# Reading an antibody interface on a glutaredoxin

A phenylalanine sits between the two cysteines of this Paenibacillaceae glutaredoxin, at the heart of the site our antibody Fv covers. The structures here are computed, and every change in binding is a prediction rather than a measurement.

Target: MAVPQKVILWGRNGCSFCDNVKSVLAAHDYPYEWIDVEGKDVLRDVLEVKYGSRLIPVVEIGGEGKFEALLHTELDRLESFLKAE

Starting Fv: VH: EVQLVESGGGLVQPGRSLRLSCAASGFTDGVDDMHWVRQAPGKGLEWVSGISDDGSYIGYADSVKGRFIISRDNAKNSLHLQMNSLRVEDTALYYCAKVELTKPSSSSSLSLELMVVWGQGTTVTVSS VL: QSVLTQPPSVSGAPGQRVTISCTGSSSNIGGGNFVHWYQQLPGTAPKLLIYDNSYRPSGVPDRFSGSKSGTSASLAITGLQAEDEADYYCQSFDRSTRTYVFGGGTRLTVL

The two are predicted to dock like this:
Amino acid sequence: MAVPQKVILWGRNGCSFCDNVKSVLAAHDYPYEWIDVEGKDVLRDVLEVKYGSRLIPVVEIGGEGKFEALLHTELDRLESFLKAE
Amino acid sequence: EVQLVESGGGLVQPGRSLRLSCAASGFTDGVDDMHWVRQAPGKGLEWVSGISDDGSYIGYADSVKGRFIISRDNAKNSLHLQMNSLRVEDTALYYCAKVELTKPSSSSSLSLELMVVWGQGTTVTVSS
Amino acid sequence: QSVLTQPPSVSGAPGQRVTISCTGSSSNIGGGNFVHWYQQLPGTAPKLLIYDNSYRPSGVPDRFSGSKSGTSASLAITGLQAEDEADYYCQSFDRSTRTYVFGGGTRLTVL
């Protein structure tokens, strides 16, 4: 049986797009780690270094030290991932 | 539809100050960064300063660092640029720009598109 | 000089293809930072044409396309039309200065 992949959501409170991602995750009863970037520019620097974008939301999916990211243009792929597992 | 209107430009002598304002109207949501971009007569675009939605990032071009102060008031949807110790080379049309995410037309998808809205600019002339 | 280098001008005939280059460094384009492209028609504010290297905003025709490789980016315009005559700017973020940077601009003339 494959180990469930981890989902990490980078966002902030008051971001309606971040809330939409949370709602999709909740609808599938899928656990995720929340990373709040509010007031912490260093966290946006991490996103910029890793993926070239400082904009939230960003969803990371992976495990065992290997993650891929869904940036703002790619978020539709989240639901396909959740259904596959 | 988001619209941006800049104000506060004018003719001033070197060493004086001006304060630019940018009023945003229309619906905005979630994630946006705001910027000042200037264009000297007959020249290209020059980024001047930017500020993130939560204020945690603030940046300045080297040419204005220490003289200009960017700020924003999210309750009033306004952006400001305090310009001190003005120099002749600060003469330009100053644009306000807003970088935001938006949903593609009539979509229930999670995916977003980037939009950049520009104002029409306000003219600053620094001359003796 | 501009942090990002563009040719000062390019030209093409209607229906042809032109490309506009944008060359940066390892601290910006080469470091993986996104490239955006803006079109500025005479007497008007700039308009976003391409974002995140290769995506088009709604309303931008598919004859405009962007790409990035190494420290450089390219804007391609196919099926050139008279209304494409404008100035074009690339833009990115520079990690070493933590500032946004524009190219010097390219004047496109349609012959």

Antibody residues carry H: or L: for the heavy or light chain, and target residues have no prefix. Numbering runs sequentially along each chain.

Initially, CDR-H3 lies across Phe17, His72 and Leu75, CDR-H2 pairs aspartates with Arg12 and Arg44, and CDR-L3 faces the acidic Asp41, Asp45 and Glu48. Each design is made from, and compared with, the best so far, which I call the working design.

## Design 1

Predicted affinity after H:p.Leu112Pro is reduced. This CDR-H3 leucine touches Phe17, His72 and Leu75 and shares a backbone hydrogen bond with His72. Proline, shorter and without an amide hydrogen, loses both that bond and Leu75, which probably accounts for the drop.

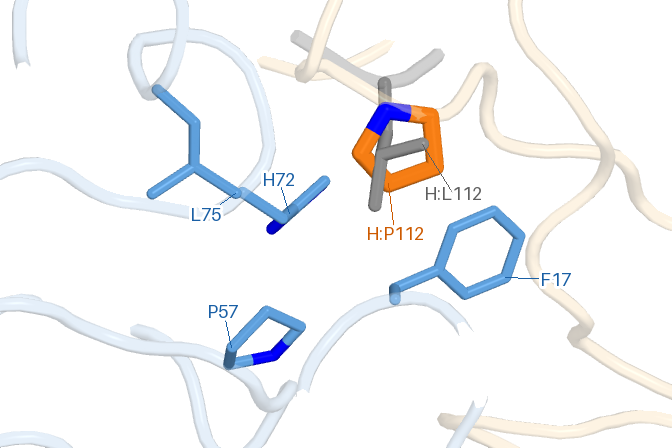
H:p.Leu112Pro, with the old side chain gray, the new one orange, and target residues Phe17, Pro57, His72 and Leu75 blue. Here and below, any dashes link polar atoms that lie close in one sampled model; the description keeps to bonds found in a majority of the models.

## Design 2

Introduced together, H:p.Gly30Asp + H:p.Lys103Arg + L:p.Asn33Asp improve the computed affinity. In CDR-H1, H:Asp30 trades glycine's backbone bond to Arg12 for a hydrogen bond to Ser16 and contact with Phe17. H:Arg103 stays peripheral, while L:Asp33 replaces a hydrogen bond to Glu48 with a nearby like charge. This comparison cannot apportion the credit, and all three edits carry forward.

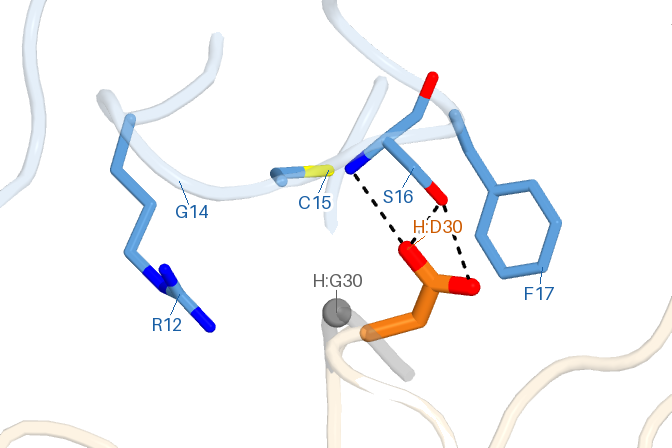
H:p.Gly30Asp beside Arg12, Cys15, Ser16 and Phe17.

## Design 3

The modeled complex suggests that H:p.Ser56Tyr loosens binding. The small CDR-H2 serine rests against Gly39 and Asp41, whereas tyrosine keeps only Gly39. H:Asp54 also loses its bond to Gly39, and H:Tyr57 its contact with Asp41, so the ring probably crowds the loop.

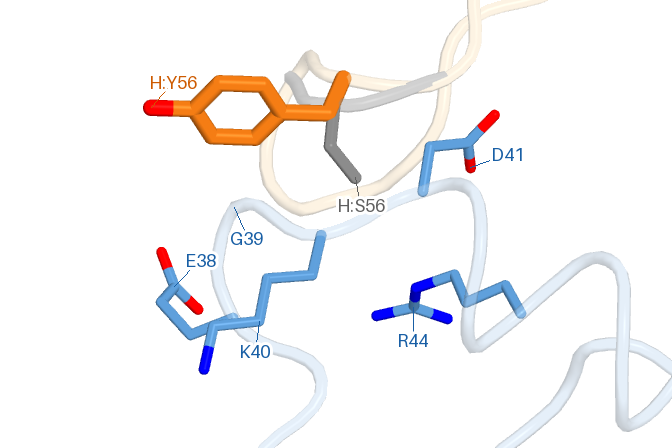
H:p.Ser56Tyr with Glu38, Gly39, Asp41 and Arg44.

## Design 4

Next to the working design, the L:p.Asp33Asn variant is predicted to bind worse. This CDR-L1 reversion restores the hydrogen bond to Glu48 and removes an apparent repulsion, so the contacts do not explain the result. It does isolate L:Asp33 as helpful in this background, and the aspartate stays.

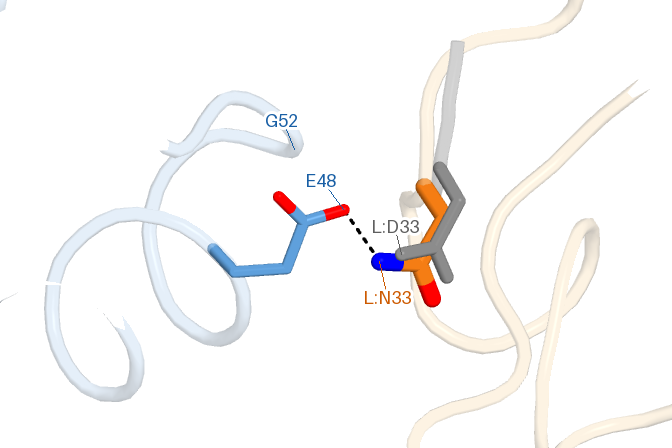
L:p.Asp33Asn near Glu48 and Gly52.

## Design 5

The predicted change in binding for H:p.Leu112Tyr + L:p.Phe93Arg + L:p.Arg98Val is a decrease. H:Tyr112 hydrogen-bonds to Asn20 but gives up the backbone bond to His72. In CDR-L3, L:Arg93 gains a salt bridge to Glu48 while approaching the positive Arg54, and L:Val98 abandons the bridges to Asp41 and Asp45. The losses plausibly outweigh the gains.

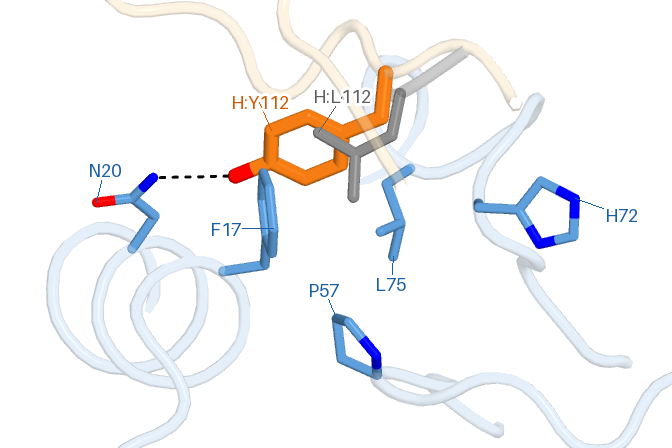
H:p.Leu112Tyr among Phe17, Asn20, His72 and Leu75.

## Design 6

Computed affinity after L:p.Asp52Glu is essentially unchanged. Either acid in CDR-L2 hydrogen-bonds to His72. The longer glutamate adds contact with that histidine, while L:Phe34 loses its backbone bond to Gly52. The working design keeps aspartate.

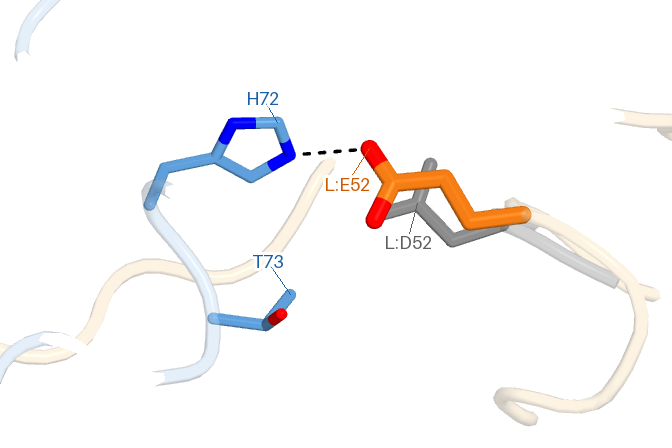
L:p.Asp52Glu beside His72 and Thr73.

## Design 7

Introduced into the binder, H:p.Asp30Leu + H:p.Leu112Ile + L:p.Phe34Tyr severely compromise predicted affinity. The H:Leu30 side chain cannot hydrogen-bond to Ser16. Beta-branched H:Ile112 keeps the hydrophobic contacts but loses the backbone bond to His72, and neighboring H:Ser111 lets go of Thr73. L:Tyr34 sits much as phenylalanine does, so I suspect the heavy-chain edits, though neither is isolated.

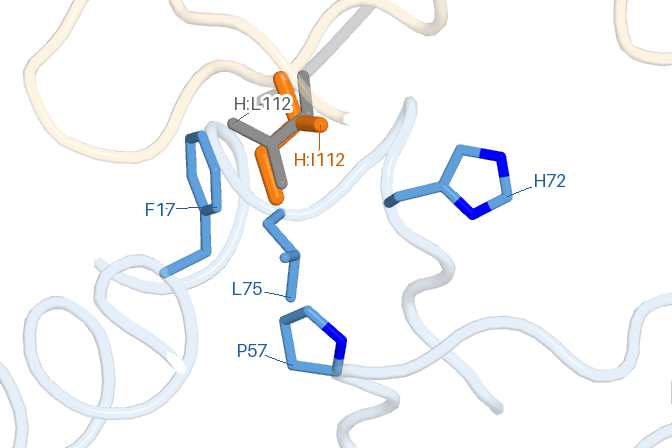
H:p.Leu112Ile with Phe17, Pro57, His72 and Leu75.

## Design 8

Modeling suggests that H:p.Tyr57Arg + H:p.Leu110Gly + H:p.Ser111Gly greatly loosen binding. The antibody cannot be placed reliably, so only the old contacts are informative. H:Tyr57 leans on Asp41, H:Leu110 covers Asn20, Val21, Val24 and Leu75, and H:Ser111 hydrogen-bonds to Thr73, Leu75 and Asp76. The glycines remove those CDR-H3 side chains and probably make the loop floppier.

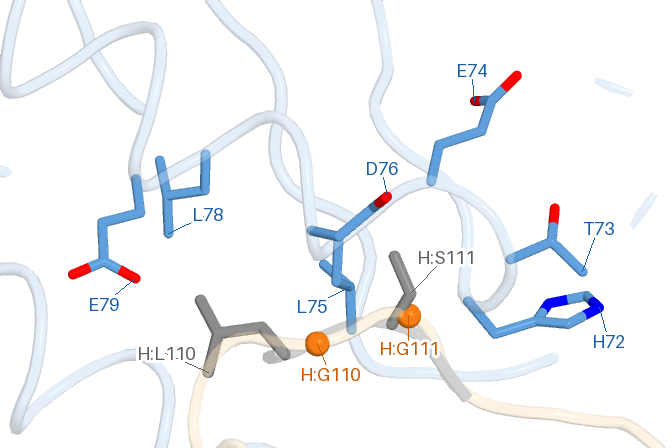
H:p.Leu110Gly + H:p.Ser111Gly with Thr73, Leu75, Asp76 and Leu78.

## Design 9

Compared with the working design, the L:p.Arg95Leu variant is expected to bind about equally well. The CDR-L3 arginine hydrogen-bonds to the backbone of Glu48 and Val49, while leucine simply rests on Glu48. Those bonds seem to offer little net benefit, but the edit is not adopted.

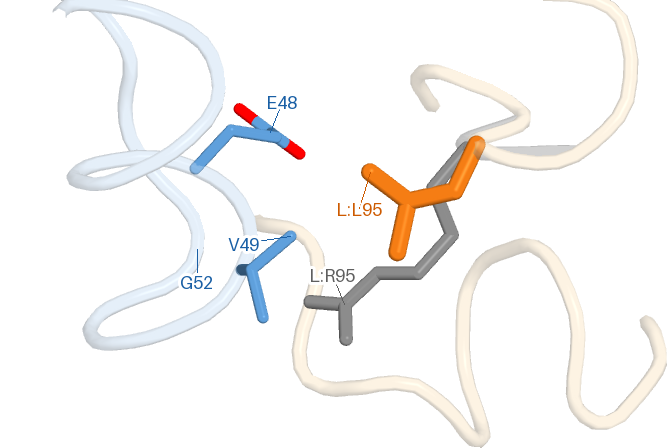
L:p.Arg95Leu near Glu48, Val49 and Gly52.

## Design 10

For H:p.Ser56Lys, the computed change is a decrease in binding. A positive charge looks attractive beside Asp41, yet lysine only grazes it and leaves Gly39, while L:Arg98 loses its own bridge to Asp41. As with tyrosine, the likely trouble is size.

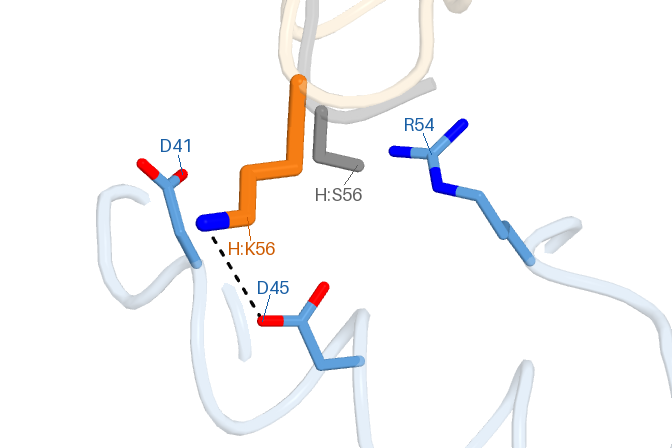
H:p.Ser56Lys with Asp41, Asp45 and Arg54, the old binder superposed on the new pose.

## Design 11

Predicted affinity after H:p.Tyr57Ala + H:p.Leu110Glu + L:p.Tyr55Thr is sharply reduced. Charged H:Glu110 leaves the hydrophobic patch around Val21, Val24 and Leu75 and merely brushes Asp76. H:Ala57 scarcely reaches Asp41, and L:Thr55 loses Thr73. Each edit strips away packing, so all may contribute.

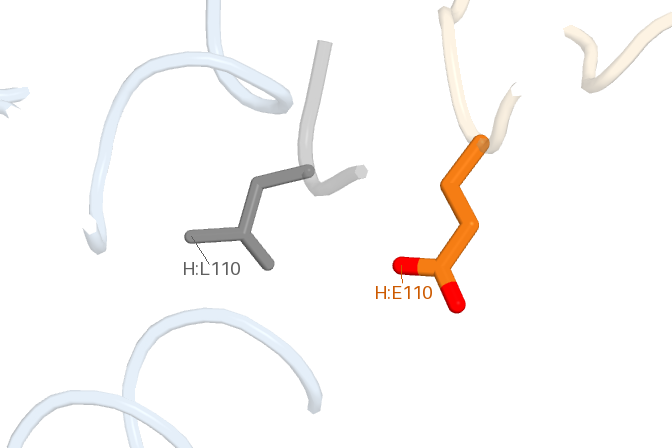
H:p.Leu110Glu, with the old binder superposed on the new pose.

## Design 12

Made together, H:p.Val31Glu + H:p.Leu101Val + L:p.Phe34Leu compromise the modeled affinity. H:Glu31 exchanges contact with Cys15 for salt bridges to Arg12 and Arg44, but H:Asp53 loses its bridge to Arg44, suggesting that the acids compete. H:Val101 retains Phe17 and His72, whereas L:Leu34 gives up the ring's contacts with Ser53 and Leu71.

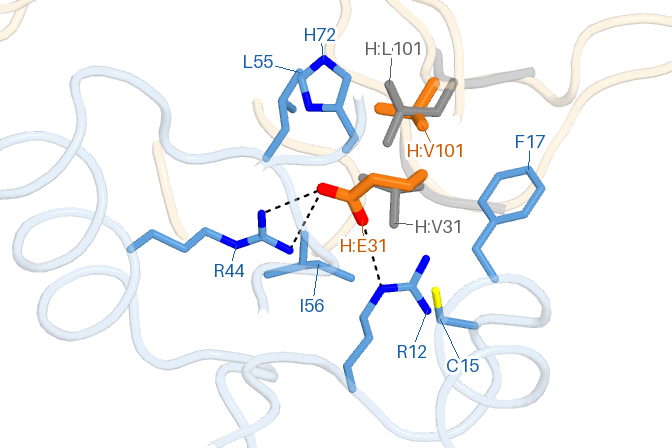
H:p.Val31Glu + H:p.Leu101Val with Arg12, Phe17, Arg44 and His72.

## Design 13

The modeled complex suggests that L:p.Arg98Lys tightens binding. Like arginine, lysine bridges Asp41 and Asp45 while lying near Arg54. Its more compact charged group may fit better there, although the unchanged contacts offer no explanation. L:Lys98 joins the working design.

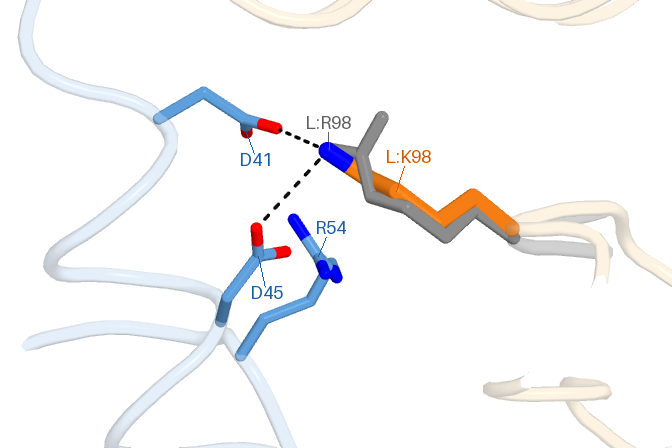
L:p.Arg98Lys among Asp41, Asp45 and Arg54.

## Design 14

Next to the working design, the H:p.Arg103Lys variant is predicted to bind about as well. Both CDR-H3 side chains only skim Phe17 and Asn20, which suggests that this position contributes little to the gain in design 2. Arginine remains.

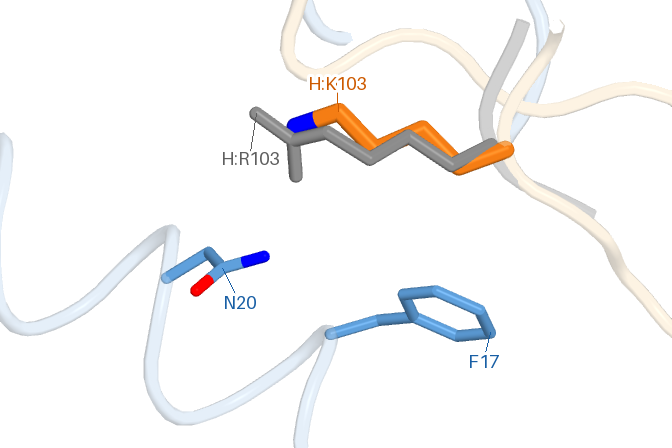
H:p.Arg103Lys near Phe17 and Asn20.

## Design 15

The computed effect of H:p.Leu101Ile + L:p.Tyr55Phe + L:p.Arg95Lys is a decrease in binding. H:Ile101 keeps Phe17, Leu55 and His72, L:Phe55 keeps Thr73, and L:Lys95 swaps a bond to the Glu48 backbone for a salt bridge. The cost may be indirect, since H:Ser111 loses its bonds to the backbone of Thr73 and Leu75.

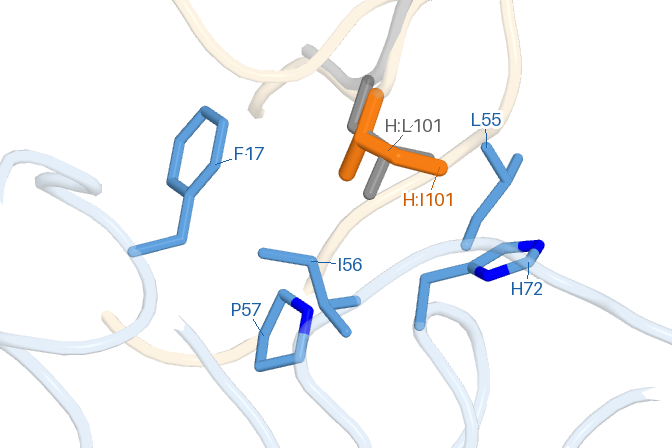
H:p.Leu101Ile with Phe17, Leu55 and His72.

## Design 16

Expected affinity after H:p.Ser56Arg + H:p.Ser109Arg + H:p.Leu110Gln is greatly reduced, and no trustworthy binding geometry emerges. H:Ser109 hardly reaches Asp76 to begin with. The likelier culprits are a long arginine beside Gly39 and Asp41, and a polar glutamine replacing the leucine on the hydrophobic patch.

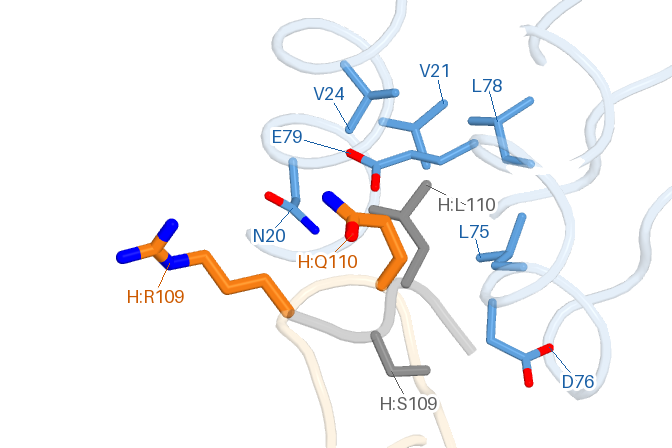
H:p.Ser109Arg + H:p.Leu110Gln with Val21, Val24, Leu75 and Asp76.

## Design 17

Introduced into the binder, H:p.Asp29Thr + H:p.Val99Met + H:p.Thr102Val improve predicted affinity. H:Thr29 lies against Phe17 as aspartate does, H:Val102 still only grazes it, and H:Met99 makes no lasting target contact. H:Val31 now reaches the ring too. Less polar surroundings may suit Phe17, though no single edit can be credited. All three carry forward.

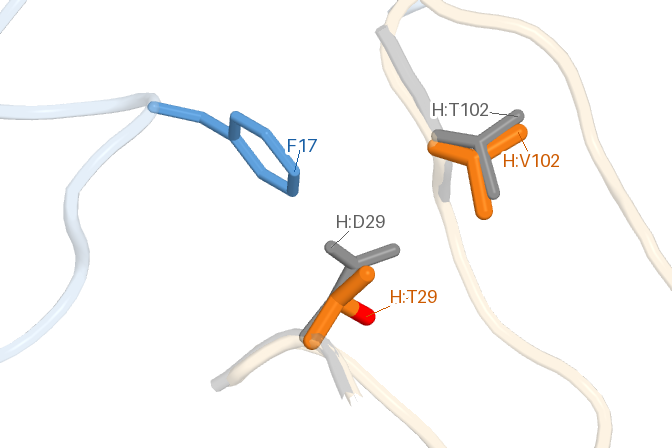
H:p.Asp29Thr + H:p.Thr102Val around Phe17.

## Design 18

The model suggests that H:p.Thr29Phe + H:p.Leu112Trp + L:p.Gly31Tyr loosen binding severely. H:Phe29 loses Phe17, and L:Tyr31 finds no steady partner. H:Trp112 keeps the backbone bond to His72, but the antibody shifts, parting H:Asp30 from its bond to Arg12, H:Val31 from Phe17 and H:Asp54 from Arg44. The added bulk probably forces that movement.

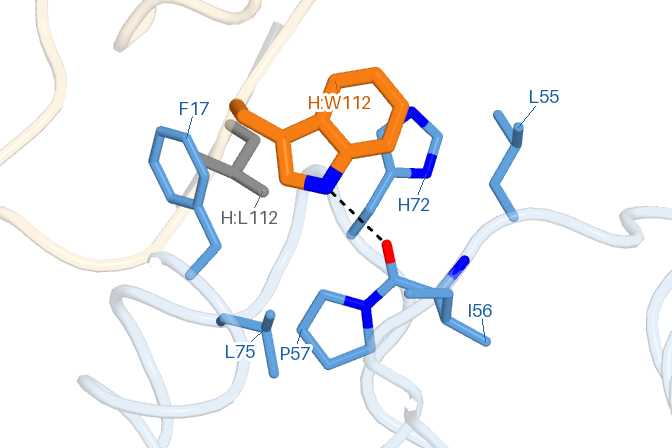
H:p.Leu112Trp among Phe17, Leu55, His72 and Leu75.

## What the target wants

Design 17 is the best overall and is predicted to bind far better than the start. It carries H:p.Asp29Thr + H:p.Gly30Asp + H:p.Val99Met + H:p.Thr102Val + H:p.Lys103Arg + L:p.Asn33Asp + L:p.Arg98Lys.

Final Fv: VH: EVQLVESGGGLVQPGRSLRLSCAASGFTTDVDDMHWVRQAPGKGLEWVSGISDDGSYIGYADSVKGRFIISRDNAKNSLHLQMNSLRVEDTALYYCAKMELVRPSSSSSLSLELMVVWGQGTTVTVSS VL: QSVLTQPPSVSGAPGQRVTISCTGSSSNIGGGDFVHWYQQLPGTAPKLLIYDNSYRPSGVPDRFSGSKSGTSASLAITGLQAEDEADYYCQSFDRSTKTYVFGGGTRLTVL

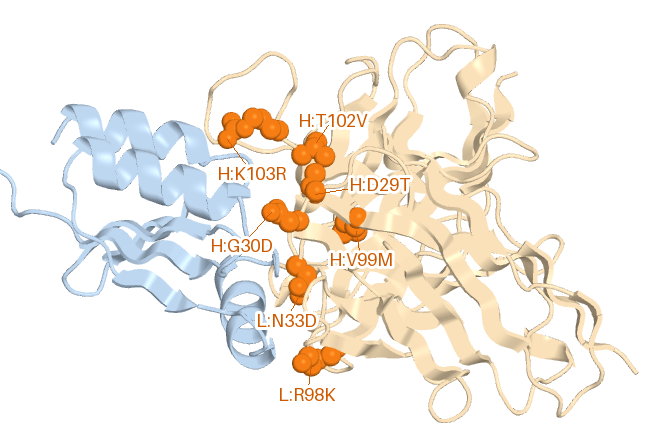
The final complex, target pale blue and binder pale orange, with side chains that differ from the start as orange spheres.

The predictions favor a core of medium-sized hydrophobic side chains, with H:Leu101 and H:Leu112 against Phe17 and His72, and H:Leu110 on Val21, Val24, Leu75 and Leu78. Hydrogen bonds from H:Ser111 and the H:Leu112 backbone appear to hold that loop in register. H:Thr29 and H:Val31 also meet Phe17, while H:Asp30 bonds to Ser16.

Around the core, the favored design pairs H:Asp53 with Arg12 and Arg44, H:Asp54 with Arg44, and L:Lys98 with Asp41 and Asp45. Single edits support that lysine, the small H:Ser56 and, despite its charge, L:Asp33. L:Asp52, L:Arg95 and H:Arg103 tolerate the substitutions tried alone.

The predictions argue against enlarging H:Ser56 or replacing H:Leu112 with proline. Less directly, because the edits come in groups, they also disfavor aromatic or beta-branched replacements for H:Leu112, and glycine or polar side chains in place of H:Leu110.